Binding a mixed polar and nonpolar surface on a response regulatory domain

A surface that mixes exposed hydrocarbon with charged groups makes competing demands on a binder. Nonpolar side chains gain from being covered, whereas charges and backbone amides give up water at a cost that new partners must repay. The site considered here, on a bacterial response regulatory domain-containing protein, poses this problem across two helices and a loop. All structures and binding outcomes that follow are computed predictions, not measurements.

The target sequence is: MSVVLIVEDNDKNMKLARDVLQAKGYSTLEAVTGEDGVRIAKEQCPDLVLMDIQLPGISGIDALKALRSDAQTAKIPVAALTASVTPTDRSQIAAAGFDAFLSKPINLKEFLETVKRLTEGERA

The starting design, an 87-residue minibinder, is: SKVEELLEELEKLLSNYPDPGEAFLRFKKIVEELLEAGKDEEVDDRFFSAMVKFMLEVVDNMDDEDEEVLDDFQNLMYELEDAFMDQ

Co-folded model of the target and the binder:
Amino acid sequence: MSVVLIVEDNDKNMKLARDVLQAKGYSTLEAVTGEDGVRIAKEQCPDLVLMDIQLPGISGIDALKALRSDAQTAKIPVAALTASVTPTDRSQIAAAGFDAFLSKPINLKEFLETVKRLTEGERA
Amino acid sequence: SKVEELLEELEKLLSNYPDPGEAFLRFKKIVEELLEAGKDEEVDDRFFSAMVKFMLEVVDNMDDEDEEVLDDFQNLMYELEDAFMDQ
Repeated sequence: MSVVLIVEDNDKNMKLARDVLQAKGYSTLEAVTGEDGVRIAKEQCPDLVLMDIQLPGISGIDALKALRSDAQTAKIPVAALTASVTPTDRSQIAAAGFDAFLSKPINLKEFLETVKRLTEGERA
Repeated sequence: SKVEELLEELEKLLSNYPDPGEAFLRFKKIVEELLEAGKDEEVDDRFFSAMVKFMLEVVDNMDDEDEEVLDDFQNLMYELEDAFMDQ
């Protein structure tokens, strides 16, 4: 069973992601700050992190950098969640090294396809 | 009760695997009736869980040309959340 860490500070967005992933058979972990997301990822080593870019405390980009700097978490796939996708924002997100990019509000088909790909891609 | 009747109707939609467009119209009617009935505790995780389950059945069985119907379902779910989760 794949474990997905959801790092999101909005209750409605968290609930949707949780409910959808659990209905598809994933286990979920939750964090509402980037700092807690990094801590939980180090402690639990999830198979995927869904990381909101705009978080209280450190940003999702800073949280990604922290995950990549630790050998225990450096290879965990991380998908960015973003509410606004200006050309500048997309360039910054791509340069940061996220493994995928999902817009909010989530598109369920793209969301589930991406989660499946990132949680299953390591077996290839 | 009216809420229980609407739950039964939603479960029937799940059981019968309807045409996505028809399913949306019936689902939209259910949500509109819930919104008119006003807030109560019975419009909680049961409705949200059934809605998620239905949307996932649609995702599993739709092709790309039905994506607009899925968007319509998600928008209705957000309207229900706004009405019943922000109290």

The binder approaches with its third and fourth helices. Its F48, V52, L56, M77, Y78 and M85 lie against the target helix running through K15, L16, D19, V20, A23 and K24. Its M55, L70 and Q74 meet target L108, and Q74 also hydrogen-bonds to the target backbone at I106 and L108. Binder D45, D60, D64 and D82 form salt bridges with target K15, K24, K109 and K12, respectively. Each round mutates the template, meaning the best binder so far, and is compared with it.

Round 1 assesses K28R+E57I+D86N, and the variant is predicted to underperform the template. Binder K28 in helix 2 and E57 in helix 3 have no steady contact with the target, and D86 in helix 4 only grazes target K12. The variant cannot be placed on the target with confidence, so the contacts do not explain the decline. The starting design remains the template.

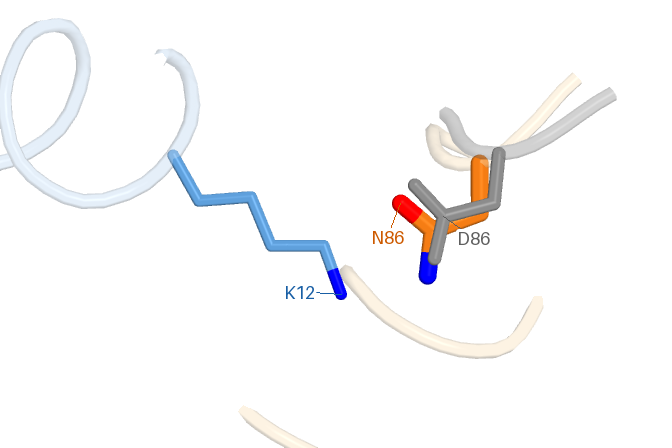
D86N beside target K12, with the old side chain gray, the new one orange and target residues blue, as in all close-ups. These views use one predicted model apiece and draw its polar contacts as dashes; the text follows the consensus of the predictions, so the two can differ.

With D60F in round 2, binding is expected to increase. The aspartate in helix 3 pairs with target K24, whereas the phenylalanine rests on target L112. Binder F48 gains contact with target L16 and binder V59 with target L108, while Y78 takes over from Q74 the hydrogen bond to the target's I106 backbone. Binder L56 leaves target K24, and Q74 stops packing against target L108. An exposed salt bridge often earns little in water, so covering nonpolar surface is probably the better use of this position. D60F enters the template.

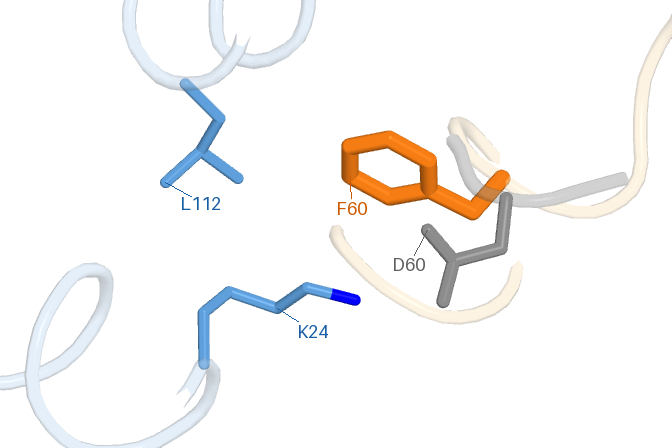
D60F with target K24 and L112.

Round 3 brings V52L+M77L+E81F, a predicted regression. In helix 3, L52 covers target D19 and V20 just as valine does. In helix 4, L77 only brushes target L108, while F81 spreads over target K12, K15 and L16. However, binder V59 loses target L108 and K109, F48 loses target K15, and D45 comes close to the like charge of target D19. These costs may outweigh the added packing, though no single mutation can be blamed.

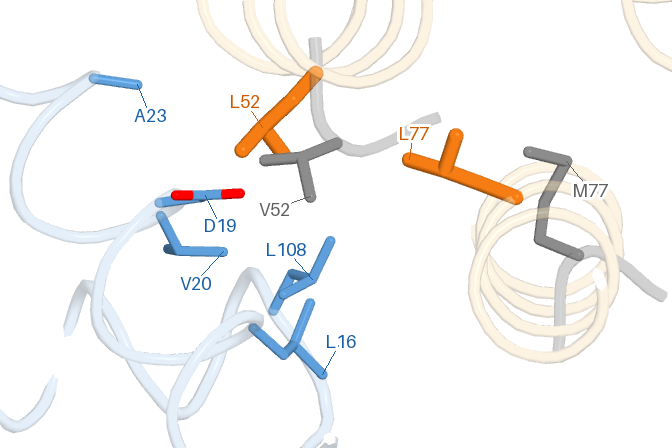
V52L and M77L with target L16, D19, V20, A23 and L108.

In round 4, D71N has a much looser predicted hold than the template. Binder D71, in helix 4, lies at the fringe of target N107, and the asparagine variant has no reliable pose. The mutation keeps the shape but removes the charge and turns an acceptor into a donor. The carboxylate may therefore matter, although so light a contact hardly explains so large a loss.

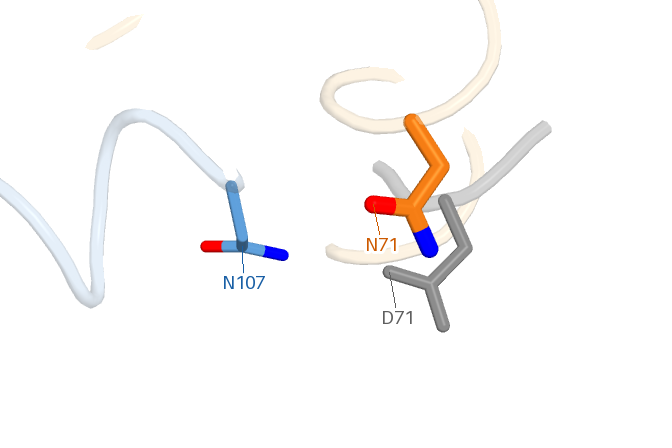
D71N with target N107.

With L70F in place in round 5, the binder plausibly binds far worse, according to the prediction. In the current template, L70 of helix 4 makes no steady target contact, and the variant yields no dependable complex. The larger ring appears poorly accommodated in this particular sequence, for reasons the contacts do not reveal.

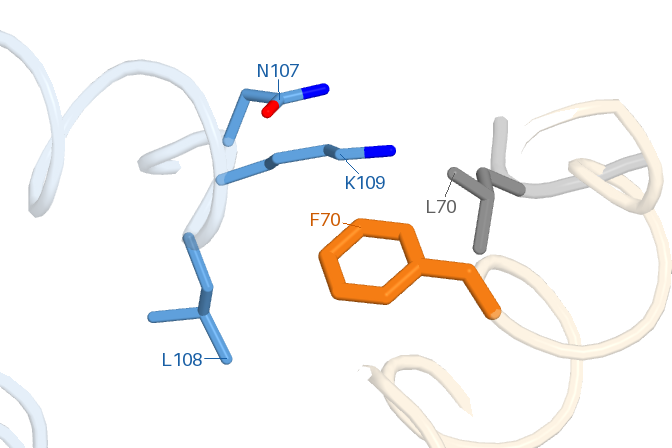
L70F with target N107, L108 and K109.

The V52I variant of round 6, modelled with the target, seems no different as a binder. Valine lies on target D19 and V20, while isoleucine reaches target K15, L16 and D19, and binder Q74 regains its packing against target L108. The extra carbon apparently redistributes contact without a net gain. The template keeps valine.

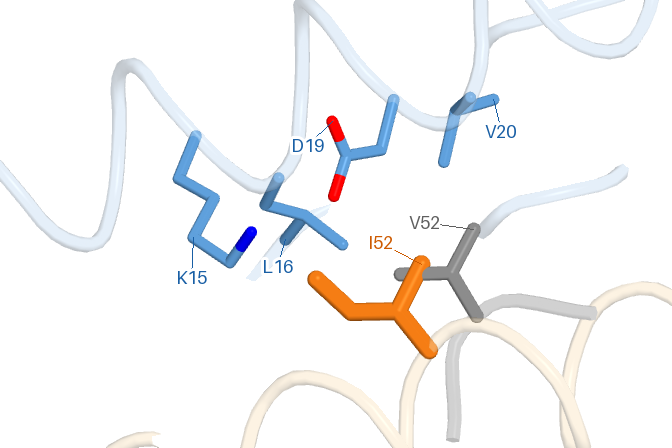
V52I with target K15, L16, D19 and V20.

Round 7 tests M55I+V59R+E81D, which is predicted to fall far short of the template. From helix 3, M55 and V59 both press on target L108, and V59 also meets target K109. Binder E81 only skims target K12. No trustworthy pose emerges. Arginine would bring positive charge next to a leucine and a lysine, and branched isoleucine may not follow methionine's path, but these mutations are not separated here.

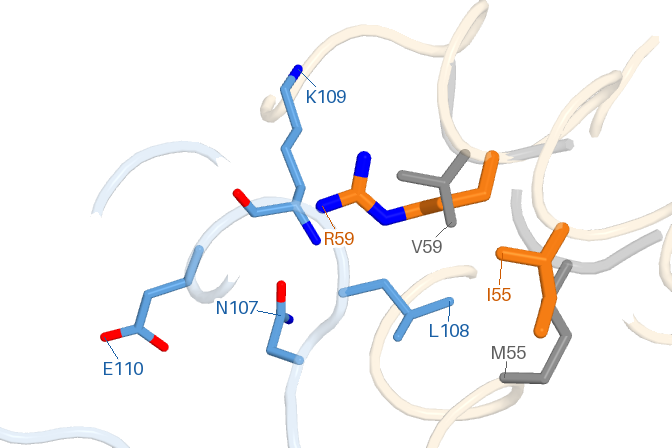
V59R and M55I, laid onto the template's pose, with target N107, L108, K109 and E110.

Once Q74N is made in round 8, binding is expected to decrease sharply. The glutamine in helix 4 hydrogen-bonds to the backbone of target L108, and the variant has no well-defined position on the target. Asparagine offers the same amide on a chain one carbon shorter, which suggests that reach is important for this bond.

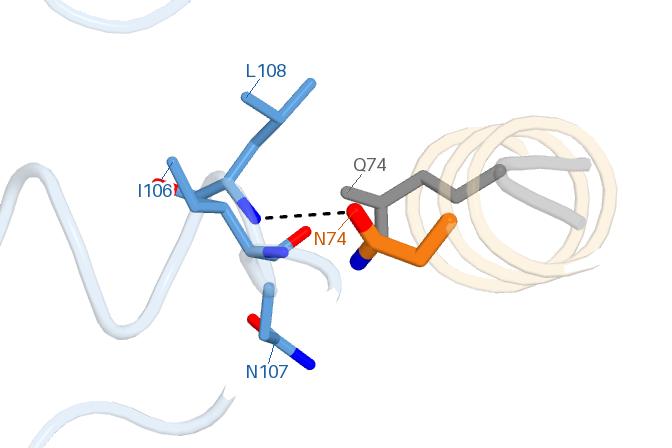
Q74N with target I106, N107 and L108.

Round 9 introduces S49D, a large predicted step back. The serine in helix 3 sits at the edge of target K15 and D19, and with aspartate the complex cannot be modelled confidently. A carboxylate might pair with the lysine, but it would also approach the negative charge of D19, and that repulsion may dominate.

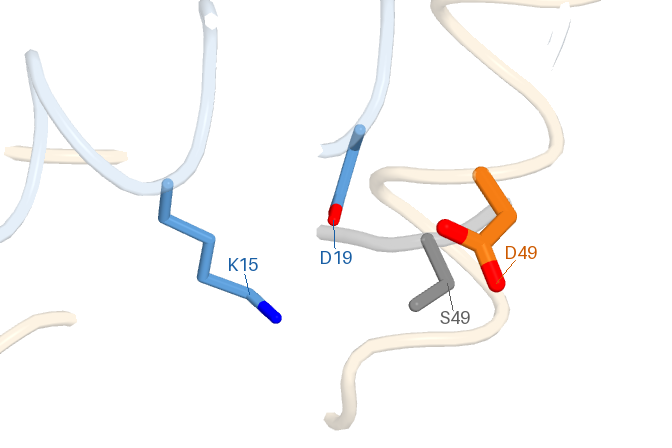
S49D, laid onto the template's pose, with target K15 and D19.

Judged against the template, L56F+D64E+E81L in round 10 has a looser predicted grip. F56 trades leucine's contact with target V20 for target A23, K24 and L112, and L81 settles against target K12 and K15. In the binder's loop, E64 loses both the salt bridge to target K109 and an unfavorable approach to target E113. The pose shifts, bringing new contacts for binder M55 and Q74 but parting F48 from target L16 and V59 from target L108 and K109. As in round 3, added nonpolar bulk coincides with the displacement of V59, which may contribute to the decline.

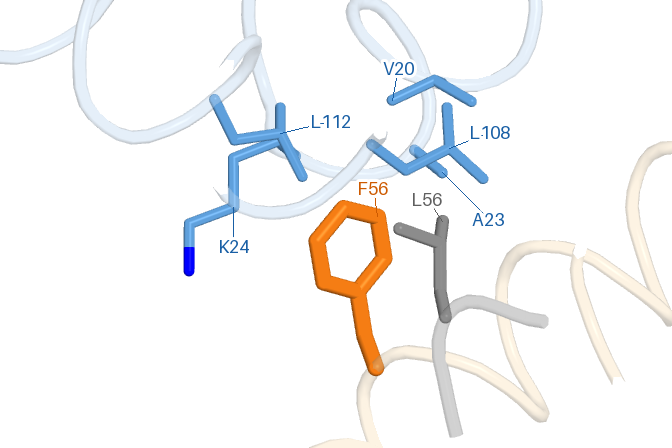
L56F with target V20, A23, K24, L108 and L112.

With V52I+D63G+L70F in round 11, the prediction is that the binder binds far better. I52 moves from valine's place on target D19 and V20 to target K15 and L16. Loop residue 63, without a steady contact as aspartate, makes a backbone hydrogen bond to target K109 as glycine, and F70 now lies against target N107 and K109. Binder F48 picks up target K12 and L56 picks up target A23, while the F48 contact with target L16, the V59 contact with target K109 and the F60 contact with target L112 lapse.

Alone, V52I is predicted to be neutral and L70F strongly harmful, so the gain depends on D63G or on the combination. Glycine may let the loop turn its backbone toward the lysine and make room for the ring, but D63G is never tested by itself. All three mutations join the template.

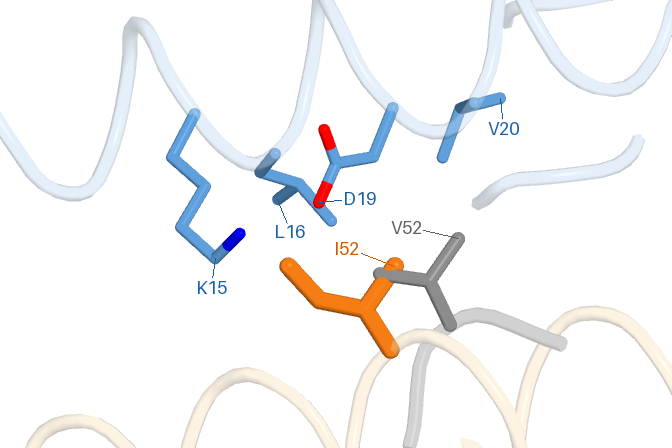
V52I with target K15, L16, D19 and V20.

The E36A variant of round 12 seems to bind about as well as the template in the model. Neither glutamate nor alanine at this position in helix 2 makes a steady target contact, which fits the lack of effect. The mutation is not kept.

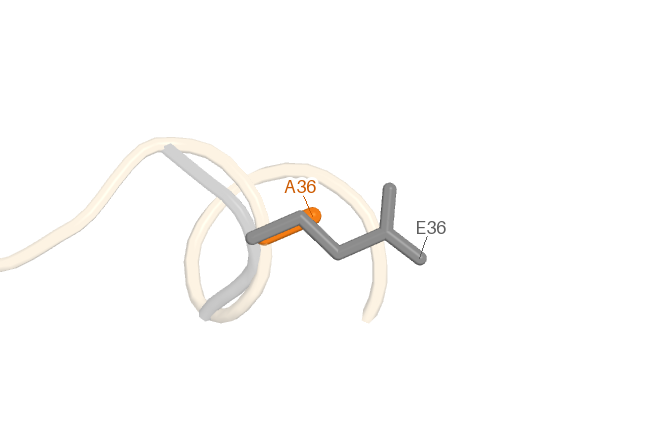
E36A, with no target residue close enough to be drawn.

Round 13 assesses L7V+E36A+M77L, and the binder is predicted to underperform the template by a wide margin. None of the original residues, in helices 1, 2 and 4, steadily touches the target, yet the variant has no convincing pose. Because E36A alone is neutral, suspicion falls on L7V or M77L, perhaps through the binder's internal packing. The interface contacts offer no explanation.

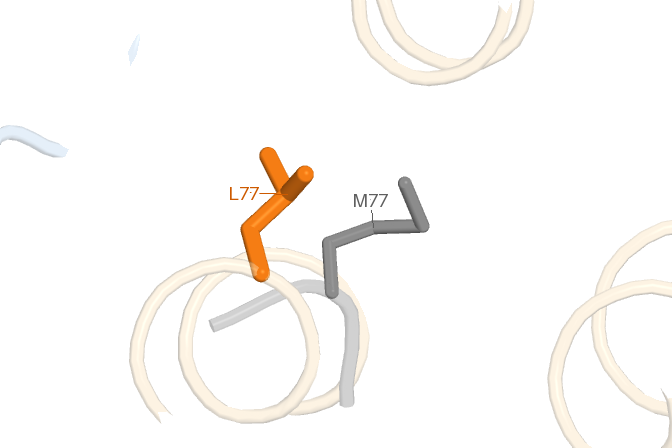
M77L, laid onto the template's pose, with no target residue close enough to be drawn.

When round 14 applies Q74N to the present template, binding is expected to drop steeply. Both amides rest against target N107, but glutamine bonds to the backbone of target L108, whereas asparagine bonds to that of target I106. Binder D64 gains a salt bridge to target K109, evidently without making up the difference. Together with round 8, this suggests that the bond to L108 has a value that a neighboring backbone partner cannot replace.

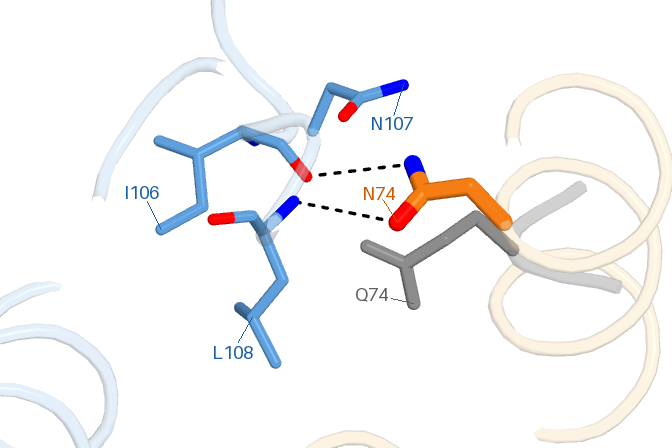
Q74N with target I106, N107 and L108.

Round 15 makes M55L, a large predicted regression. Methionine in helix 3 lies against target L108, and the leucine variant cannot be positioned reliably. Both side chains are nonpolar, so shape is the likely issue. A flexible, unbranched chain may fit where a branched one cannot, a reading consistent with the isoleucine tried in round 7.

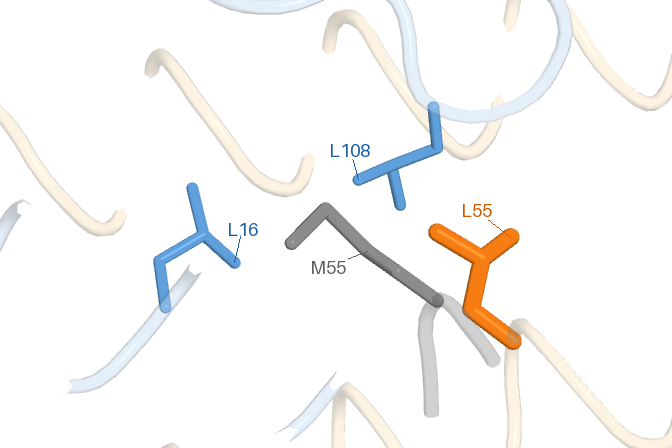
M55L with target L16 and L108.

In round 16, S49D+D71N+F84L has a far weaker predicted hold than the template. In this template, binder S49 hydrogen-bonds to target K15 and binder D71 to target N107, while F84 in helix 4 has no steady target contact. The variant lacks a credible pose. Two of its mutations alter hydrogen-bonding groups and each fares badly alone on the earlier template, so the effect of F84L remains unknown.

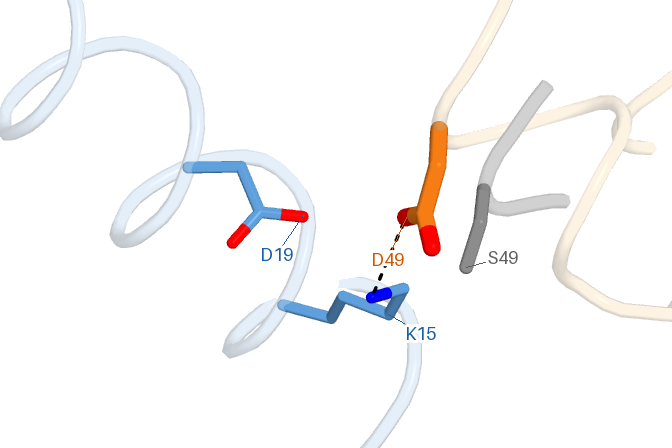
S49D with target K15 and D19.

With S49D alone in round 17, the binder plausibly binds much worse, again by prediction. Serine's hydroxyl bonds to target K15, while aspartate leaves the pose uncertain. This mutation is thus enough for a large loss on either template, probably because a small neutral group can serve the lysine without repelling target D19.

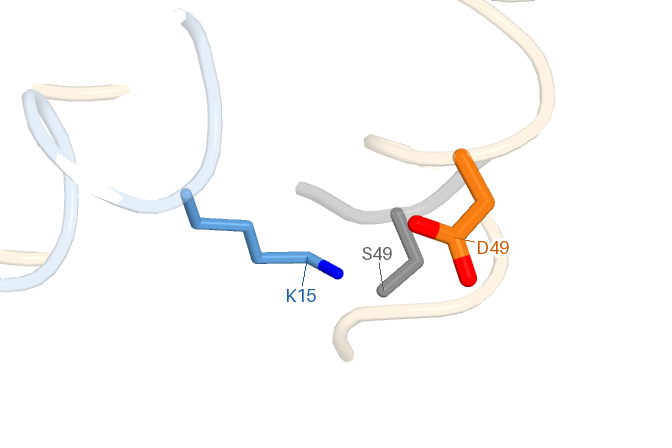
S49D, laid onto the template's pose, with target K15.

The best design overall is that of round 11, carrying V52I+D60F+D63G+L70F. It has a confidently modelled interface and is predicted to bind far better than the starting design.

Its sequence is: SKVEELLEELEKLLSNYPDPGEAFLRFKKIVEELLEAGKDEEVDDRFFSAMIKFMLEVVFNMGDEDEEVFDDFQNLMYELEDAFMDQ

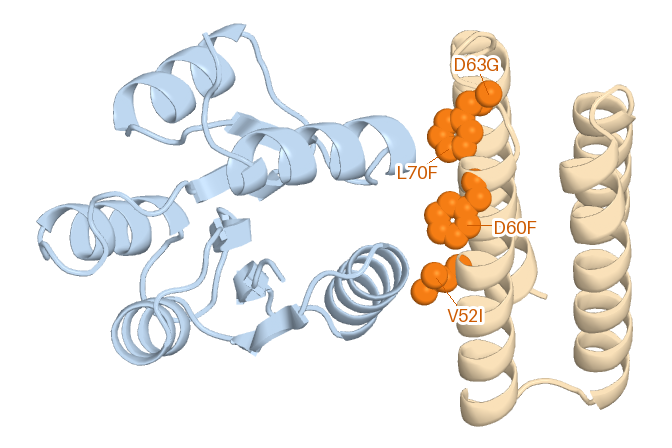
The whole final complex, with the target pale blue, the binder pale orange and side chains that differ from the start as orange spheres.

The predictions favor a nonpolar face on binder helix 3. F48 covers the hydrocarbon stems of target K12 and K15, I52 meets target K15 and L16, and L56 lies on target V20 and A23. At 60, an aromatic ring is preferred to an acid and ends up against target A23 and K24. Target L108 is best served by flexible methionine at 55, with valine beside it at 59.

The favored polar contacts are specific in length and charge: serine at 49 for target K15, aspartate at 71 for target N107, glutamine at 74 for the target's L108 backbone, and tyrosine at 78, which rests on target P105 and bonds to the I106 backbone. Target K109 is held by the binder backbone at M62 and G63 and flanked by F70, a ring favored only in company with I52 and G63. The predictions argue against an acid at 49, a branched side chain at 55, asparagine at 71 or 74, and combinations of bulkier residues that pull V59 away from target L108.